# Side-chain changes in a minibinder against a rubrerythrin domain protein

The target is a rubrerythrin diiron-binding domain-containing protein.

Target sequence: MSHKLNMVNHEMIQEKIGEAIGLEMAAQNAVETLNSRGLLEKEQVEKLSKMKDEAGKQEDEMKELVEELTESDGFDSSKIEEKADETAEKVSQMMDTYLGEDPDTQEALEFLCLAEGGEVTHYEVLNSVAKEVKNKKFGTRVRSILAEEKRHLNLCTKLAKQNATSA

Starting binder sequence: SEDPLQEFLDRLNDAESVEEVTSVVERFSLWLKYDNEEIETDEEVYDVADVAIKNTRLALEDNGGSKEEIDAALKIIEDIKQARLNA

The two are predicted to dock like this:
């Protein structure tokens, strides 16, 4: 039966979960790093700090859910953690490359738009395959986090547009 | 859409005022109270309600909702949870 072959997405879903957690970690690091480098203005820091705190809660929620998924769906938590760490490191390197030697606030905000867009994309993919995960809490949490990530992308986009027009 | 939770979350993200958020919440609350037959367990209802509570709060904060406005909107969903617990 061909639908068993189509349902053998277990490894891909496992990797996407790890990537999603890694992106949550990377978003927190990006906000912290950009602020510490003086690239964000006070109002931007206030709003992006709220986003950073929300990303931390999303990371925690996903990590707690992973513990349940190992029991319900047989996912490997150590492979998920390894992928999360790899993804967070990759995004840190991407930020350094994107910003280069003399970044400004506009470039910092636009990098955040790219990072949040990547998170939206990862959760959209997870949402599209959520029915293949036996634990129904997974789909509910993925949809919730996807909605939050869309709000985060909208925030970053708004800040980038406001910054571009204030010069 | 066949996914009322997803539709609710999408409409919350599209809302541009406290009044629009409240309208989205009221419509969703009718589904959560009366039409959630696809949800098999009370635990799933509680999970969906908790997601709705969190995202409603976030949407109202983004739209400048006062504490009183936020509390009132969340109460709509919380009352449905409590009624389910008492049934």
């Amino acid at each position: 039966m061909s639908h068993k072959l189509n349902m053998v997405n277990h490894e891909m879903i496992q990797e996407k979960i790890g990537e999603a957690i890694g992106l949550e970690m990377a978003a927190q690091n990006a906000v912290e790093t950009l602020n510490s480098r003086g690239l964000l203005e006070k109002e931007q820091v206030e709003k992006l700090s709220k986003m950073k705190d929300e990303a931390g809660k999303q990371e925690d929620e996903m990590k707690e859910l992973v513990e349940e998924l190992t029991e319900s769906d047989g996912f490997d938590s150590s492979k998920i953690e390894e992928k999360a760490d790899e993804t967070a490191e990759k995004v840190s390197q991407m930020m350094d490359t994107y910003l280069g030697e003399d970044p400004d606030t506009q470039e910092a905000l636009e990098f955040l738009c790219l990072a949040e867009g990547g998170e939206v994309t990862h959760y959209e993919v997870l949402n599209s395959v959520a029915k293949e995960v036996k634990n129904k809490k997974f789909g509910t949490r993925v949809r919730s986090i996807l909605a939050e990530e869309k709000r985060h992308l909208n925030l970053c986009t708004k800040l980038a547009k406001q910054n571009a027009t204030s010069a | 859409s066949e996914d009322p939770l997803q539709e609710f979350l999408d409409r919350l993200n599209d809302a541009e005022s406290v009044e629009e958020v409240t309208s989205v919440v009221e419509r969703f609350s009718l589904w959560l109270k009366y039409d959630n037959e696809e949800i098999e367990t009370d635990e799933e209802v509680y999970d969906v309600a908790d997601v709705a509570i969190k995202n409603t709060r976030l949407a109202l904060e983004d739209n400048g909702g006062s504490k009183e406005e936020i509390d009132a909107a969340l109460k709509i969903i919380e009352d449905i949870k409590q009624a389910r617990l008492n049934a």

All structures and binding outcomes here are computer predictions, not laboratory measurements.

## 1. Q6T, L9K, L12F

Together, Q6T, L9K and L12F are expected to reduce affinity greatly relative to the starting binder, our first reference. In that reference, binder Gln6 hydrogen-bonds to target Asn127, Leu9 rests against target Arg143 and Ala147, and Leu12 has no lasting contact. The variant cannot be placed reliably on the target, and the mutations' effects cannot be separated.

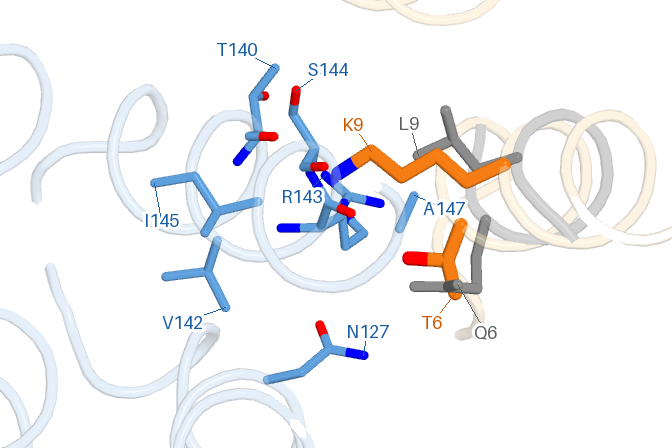
L9K and Q6T overlaid on the reference pose, with old side chains gray, new ones orange, and target residues, including Asn127, Arg143 and Ala147, blue. In every panel, a dashed line is a polar contact in that particular model; the description keeps to bonds found in a majority of the models.

## 2. L9Q

L9Q alone is predicted to diminish binding sharply, leaving no dependable binding geometry. Binder Leu9 covers target Ala147 and lies along Arg143, whose stem is hydrocarbon. A polar amide probably suits this patch much less than leucine does.

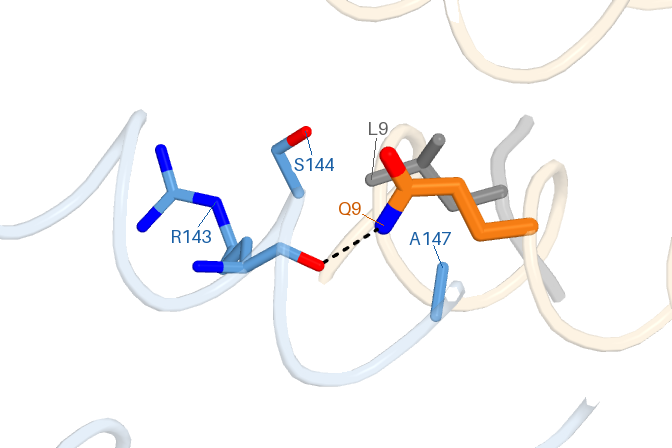
L9Q beside target Arg143, Ser144 and Ala147.

## 3. N55H, D62Q

With N55H and D62Q, the modelled interaction gets stronger, and this variant becomes the reference. Binder Asn55 hydrogen-bonds to target Ser144. His55 keeps that bond, adds others to the Ser144 backbone and target Arg151, and sits against Ser144 and Glu148.

Binder Gln62 gives up the salt bridge from Asp62 to target Arg151, and some other helix 3 contacts disappear. The histidine ring, able both to pack and to hydrogen-bond, plausibly outweighs these losses, but neither mutation is tested alone.

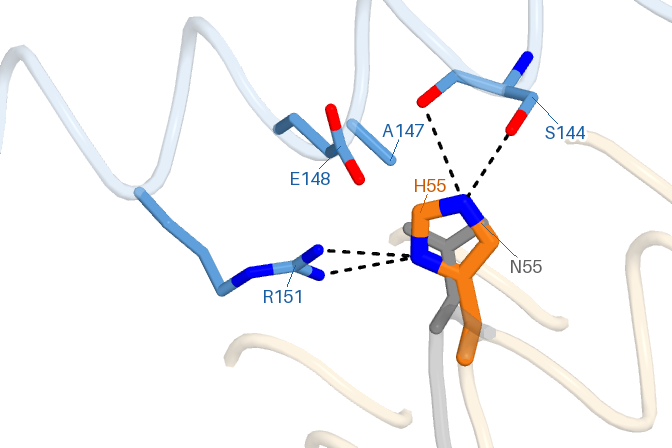
N55H among target Ser144, Ala147, Glu148 and Arg151.

## 4. V51N

V51N ranks far worse and yields no trustworthy complex. Binder Val51 nestles against target Thr140 and Ser144. Although both carry hydroxyls, the site appears to favor a compact nonpolar group, perhaps because an amide would shed water without finding good replacement hydrogen bonds.

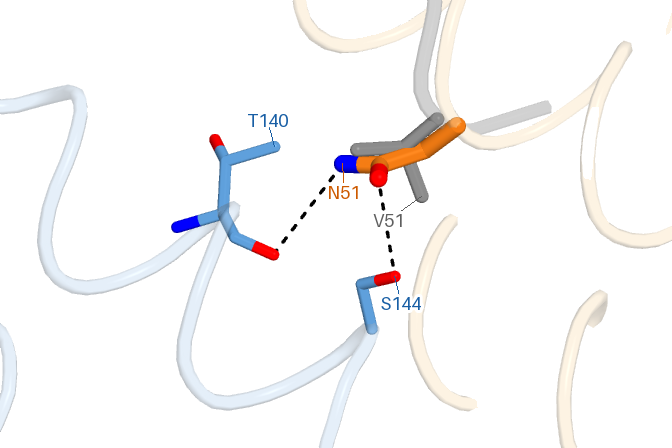
V51N facing target Thr140 and Ser144.

## 5. L9S, K54Q, Q62Y

Combining L9S, K54Q and Q62Y is expected to hurt badly, and the binder's placement becomes uncertain. The mutations remove Leu9 and the charge with which binder Lys54 pairs with target Glu61 and Glu148, whereas Gln62 only grazes target Arg151. Given variant 2, losing Leu9 could be enough to explain the drop.

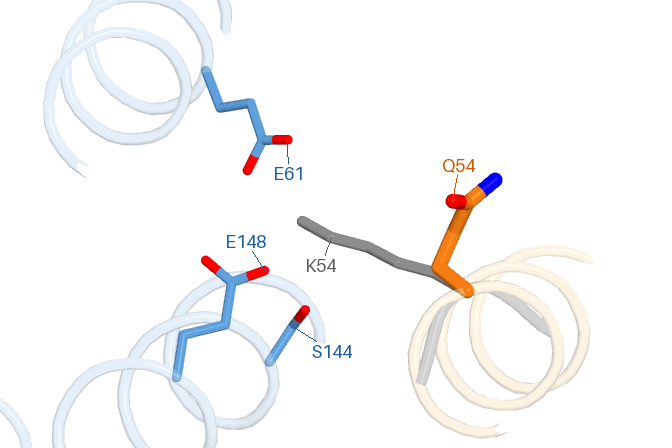
K54Q overlaid on the reference pose, near target Glu61, Ser144 and Glu148.

## 6. L58R

L58R is predicted to boost binding and is carried into the reference. Binder Leu58 hardly reaches target Glu148 and Arg151. Arg58 forms a salt bridge with target Glu54 and lies against Arg151 despite their like charges. This highly charged patch may simply accommodate a polar side chain better than a leucine.

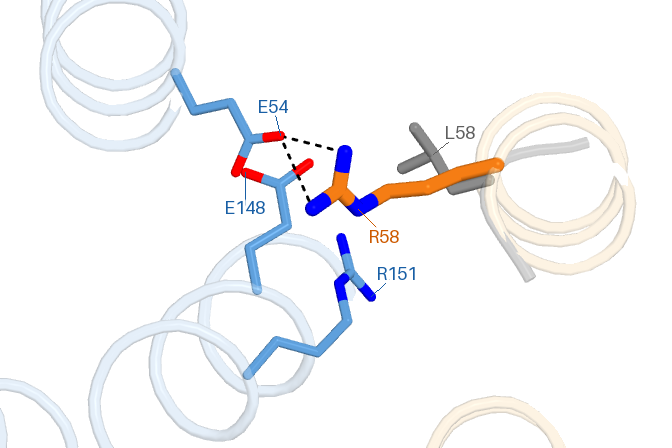
L58R with target Glu54, Glu148 and Arg151.

## 7. L5Y, Q6R, N13W

The modelled interaction gets much weaker with L5Y, Q6R and N13W, and no convincing arrangement emerges. In the reference, binder Leu5 leans on target Thr140 and Arg143, Gln6 bonds to target Asn127, and Asn13 bonds to target Arg151 and the Ala147 backbone. All the replacements are larger, so crowding along helix 1 is a possible cause.

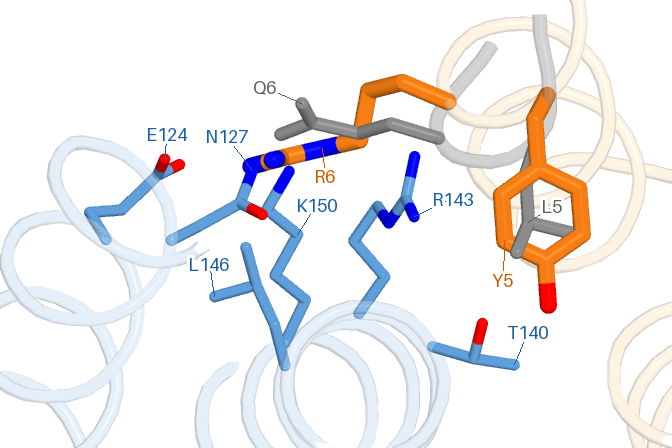
Q6R and L5Y overlaid on the reference pose, near target Asn127, Thr140 and Arg143.

## 8. I80V

I80V leaves predicted affinity essentially unchanged, so the reference stays. Binder position 80 lies in helix 4, where neither residue makes a persistent target contact. Trimming a methyl group there appears to matter little.

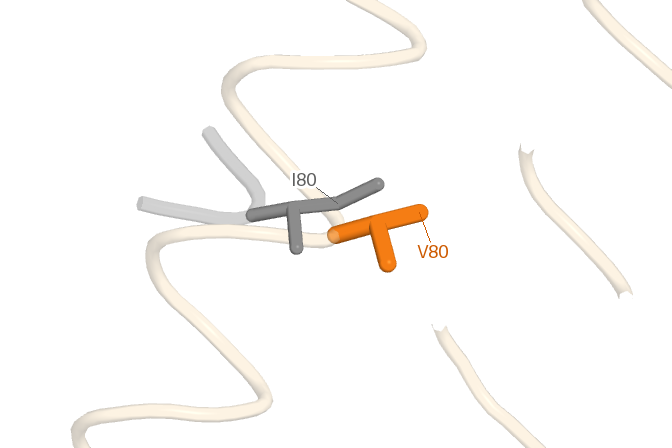
I80V, with no target residue close enough to draw.

## 9. D47G, V48I

D47G with V48I is expected to reduce affinity. Binder Asp47 lies against target Lys137, whereas Gly47 only brushes target Thr140. Position 48 skims Thr140 with either side chain. The lost lysine contact, or glycine's tendency to loosen a helix, may be responsible, though V48I could contribute.

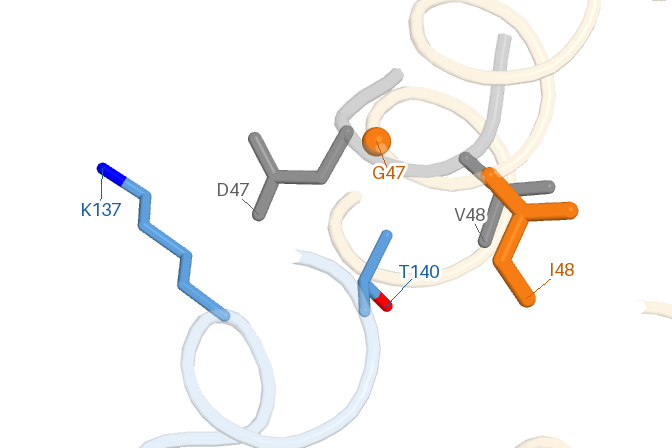
D47G and V48I near target Lys137 and Thr140.

## 10. Q6A, D47E, K54L

The variant carrying Q6A, D47E and K54L ranks far worse. Binder Ala6 loses the hydrogen bond to target Asn127, and Leu54 loses the salt bridges to target Glu61 and Glu148. Binder Asn13 and Arg58 also lose contacts. Glu47 gains a salt bridge to target Arg141, apparently too little to compensate.

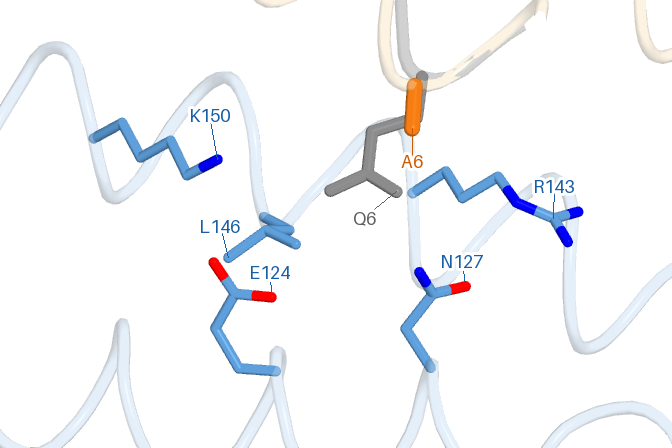
Q6A near target Asn127, Arg143 and Leu146.

## 11. L32M, E44D, I80V

L32M, E44D and I80V together are expected to enhance affinity, and all three enter the reference. Binder Glu44 merely rests against target Lys136, while the shorter Asp44 forms a salt bridge with it. The nearby binder loop also engages: Glu40 and the Glu37 backbone bond to Lys136, and Glu38 pairs with target Arg143.

Positions 32 and 80 make no lasting target contact, and I80V alone is neutral. E44D is thus the likeliest contributor, although an indirect effect of L32M cannot be excluded.

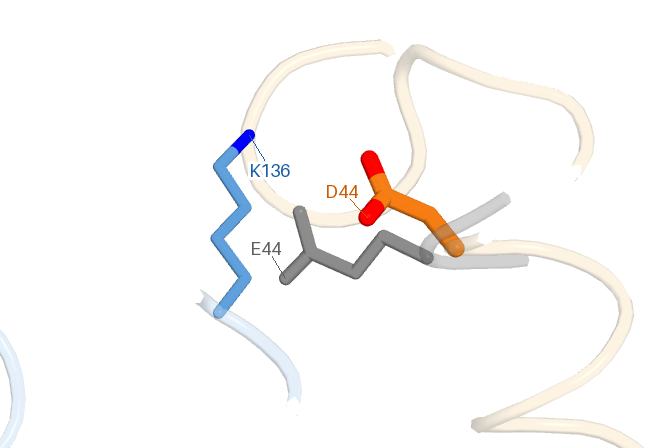
E44D beside target Lys136.

## 12. L5Q, N13K, V51S

L5Q, N13K and V51S are predicted to diminish binding severely, with no reliable docked structure. Polar groups replace binder Leu5 and Val51 around target Thr140, and a positive lysine replaces the asparagine that bonds to target Arg151. Any of these could hurt, and the change at position 51 echoes variant 4.

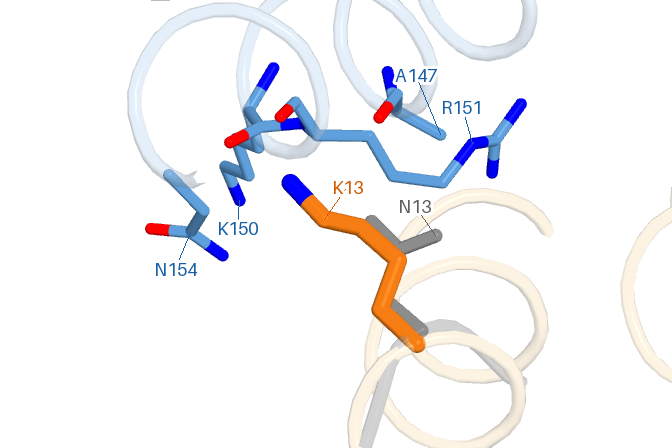
N13K overlaid on the reference pose, near target Ala147, Lys150 and Arg151.

## 13. D44W, K54H, R58D

With D44W, K54H and R58D, the modelled interaction gets far weaker. Binder Trp44 loses the salt bridge to target Lys136, and His54 retains only a hydrogen bond to target Glu148. Binder Arg58 pairs with Glu148 in the current reference; Asp58 pairs with target Arg151 instead, but puts negative charge beside Glu148. Poorer charge matching overall is a reasonable explanation.

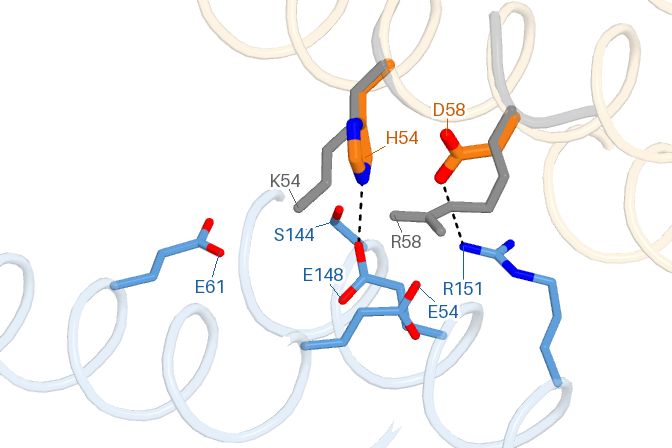
K54H and R58D among target Glu54, Glu61, Glu148 and Arg151.

## 14. D44L

On its own, D44L is expected to reduce affinity greatly. Binder Leu44 still touches target Lys136 but cannot form a salt bridge. The binder shifts, and its Glu37, Glu38 and Glu40 lose their bonds to target Lys136 and Arg143. This suggests that Asp44 helps hold the neighboring loop against the target.

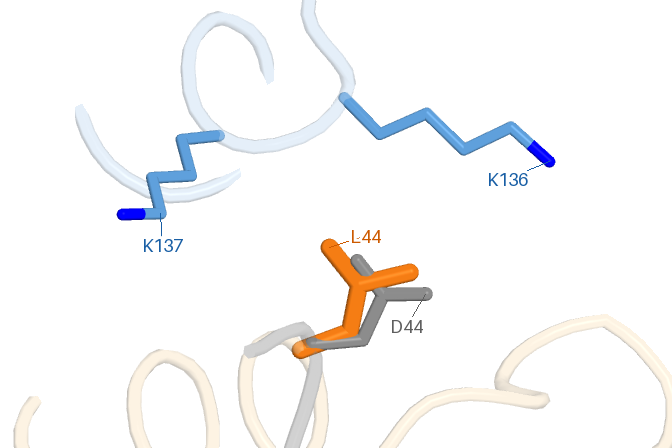
D44L next to target Lys136 and Lys137.

## 15. L5V, E40K

L5V with E40K ranks worse. The shorter binder Val5 still meets target Arg143 but no longer Thr140, and Gln6 stops packing against Arg143. Reversing the charge at binder position 40 removes its salt bridge to target Lys136. Either mutation could account for the decline.

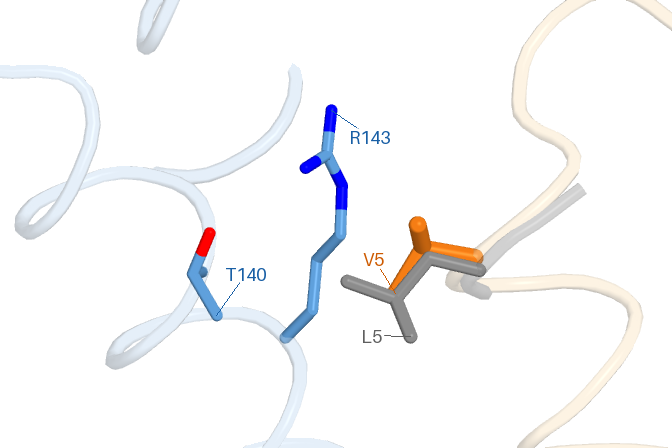
L5V beside target Thr140 and Arg143.

## 16. D47K, K54E

The charge reversals D47K and K54E are expected to hurt greatly, and no credible complex is found. In the reference geometry, binder Lys47 would face target Lys137, and binder Glu54 would face target Glu61 and Glu148. Repulsion is the likely cause: the binder's net charge is unchanged, but the local pairings are mismatched.

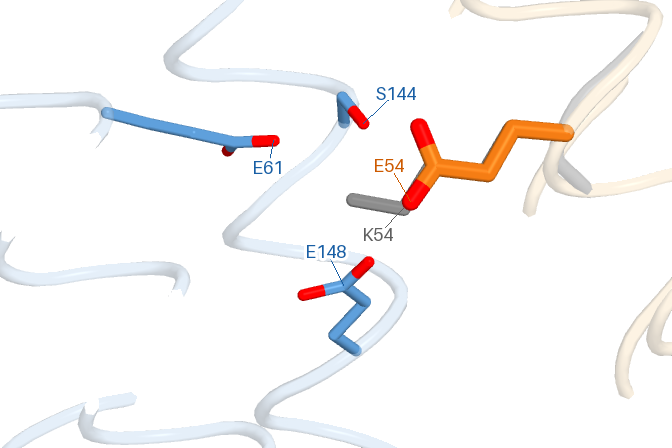
K54E overlaid on the reference pose, near target Glu61, Ser144 and Glu148.

## 17. Q6W, L9T, V51T

Q6W, L9T and V51T are predicted to diminish binding by a wide margin. Binder Trp6 lies against target Arg143 but lacks the bond to Asn127. Thr9 keeps only target Ala147, Thr51 keeps only target Ser144, and the salt bridge from binder Asp44 is lost. Thinner, more polar packing plausibly contributes, in line with variants 2 and 4.

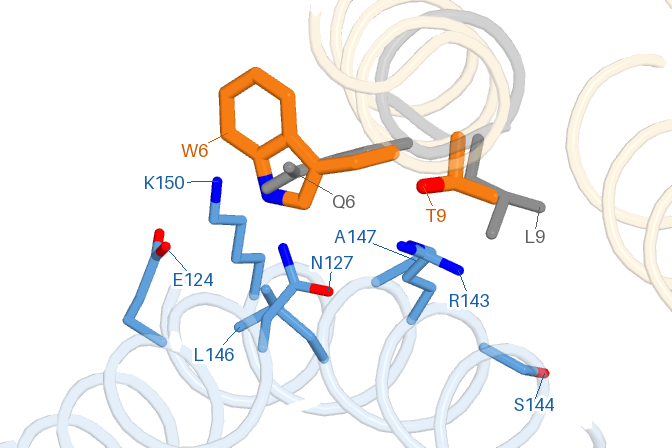
Q6W and L9T near target Asn127, Arg143 and Ala147.

## 18. R58N

R58N ranks about level with the reference, which keeps Arg58. Binder Asn58 loses the salt bridge to target Glu148 and only skims target Arg151, so the contacts do not explain the result. The gain in variant 6 may owe more to replacing leucine with a polar residue than to any particular salt bridge.

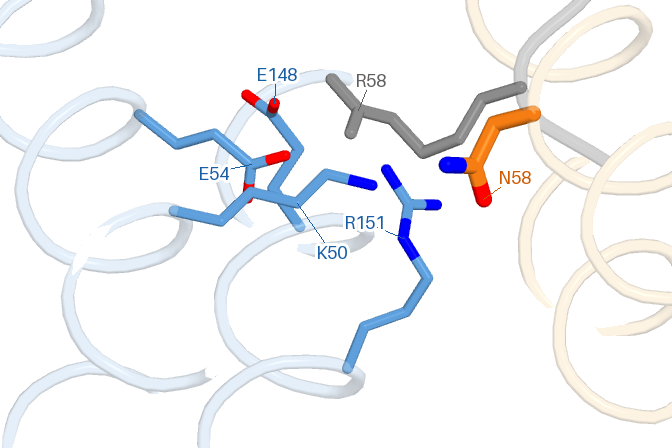
R58N with target Lys50, Glu54, Glu148 and Arg151.

## The best design and what the target wants

Variant 11 is the best overall, with a modelled interaction far stronger than that of the starting binder. It carries L32M, E44D, N55H, L58R, D62Q and I80V.

Final binder sequence: SEDPLQEFLDRLNDAESVEEVTSVVERFSLWMKYDNEEIETDEDVYDVADVAIKHTRRALEQNGGSKEEIDAALKIIEDVKQARLNA

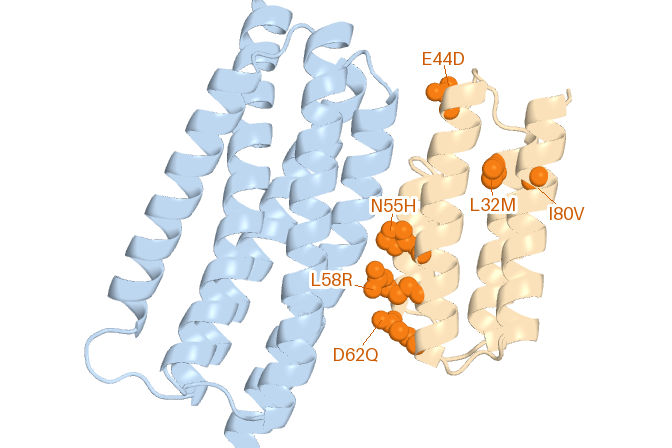
The final complex, with the target pale blue, the binder pale orange, and side chains that differ from the start as orange spheres.

The predictions favor a nonpolar center, with binder Leu9 and Val51, supported by Leu5, covering target Thr140, Arg143, Ser144 and Ala147. Single mutations give the clearest evidence for positions 9 and 51. Around this center they favor hydrogen-bonding side chains, though the evidence comes from combined mutations: binder Gln6 for target Asn127, Asn13 for target Ala147 and Arg151, and His55 for target Ser144.

They also favor locally matched charges. Binder Asp44 and the acidic loop before it meet target Lys136 and Arg143, Asp47 lies by target Lys137, and Lys54 meets target Glu61 and Glu148. Binder position 58 accepts arginine or asparagine, and position 80, away from the interface, accepts isoleucine or valine.

The changes to avoid, by these predictions, are polar residues at binder positions 9 and 51 and a hydrophobic residue at 44. With less certainty about each individual mutation, they also disfavor bulkier residues along the contact face of helix 1, glycine at 47, loss of the positive charge at 54, and charge reversals at 40 or 47.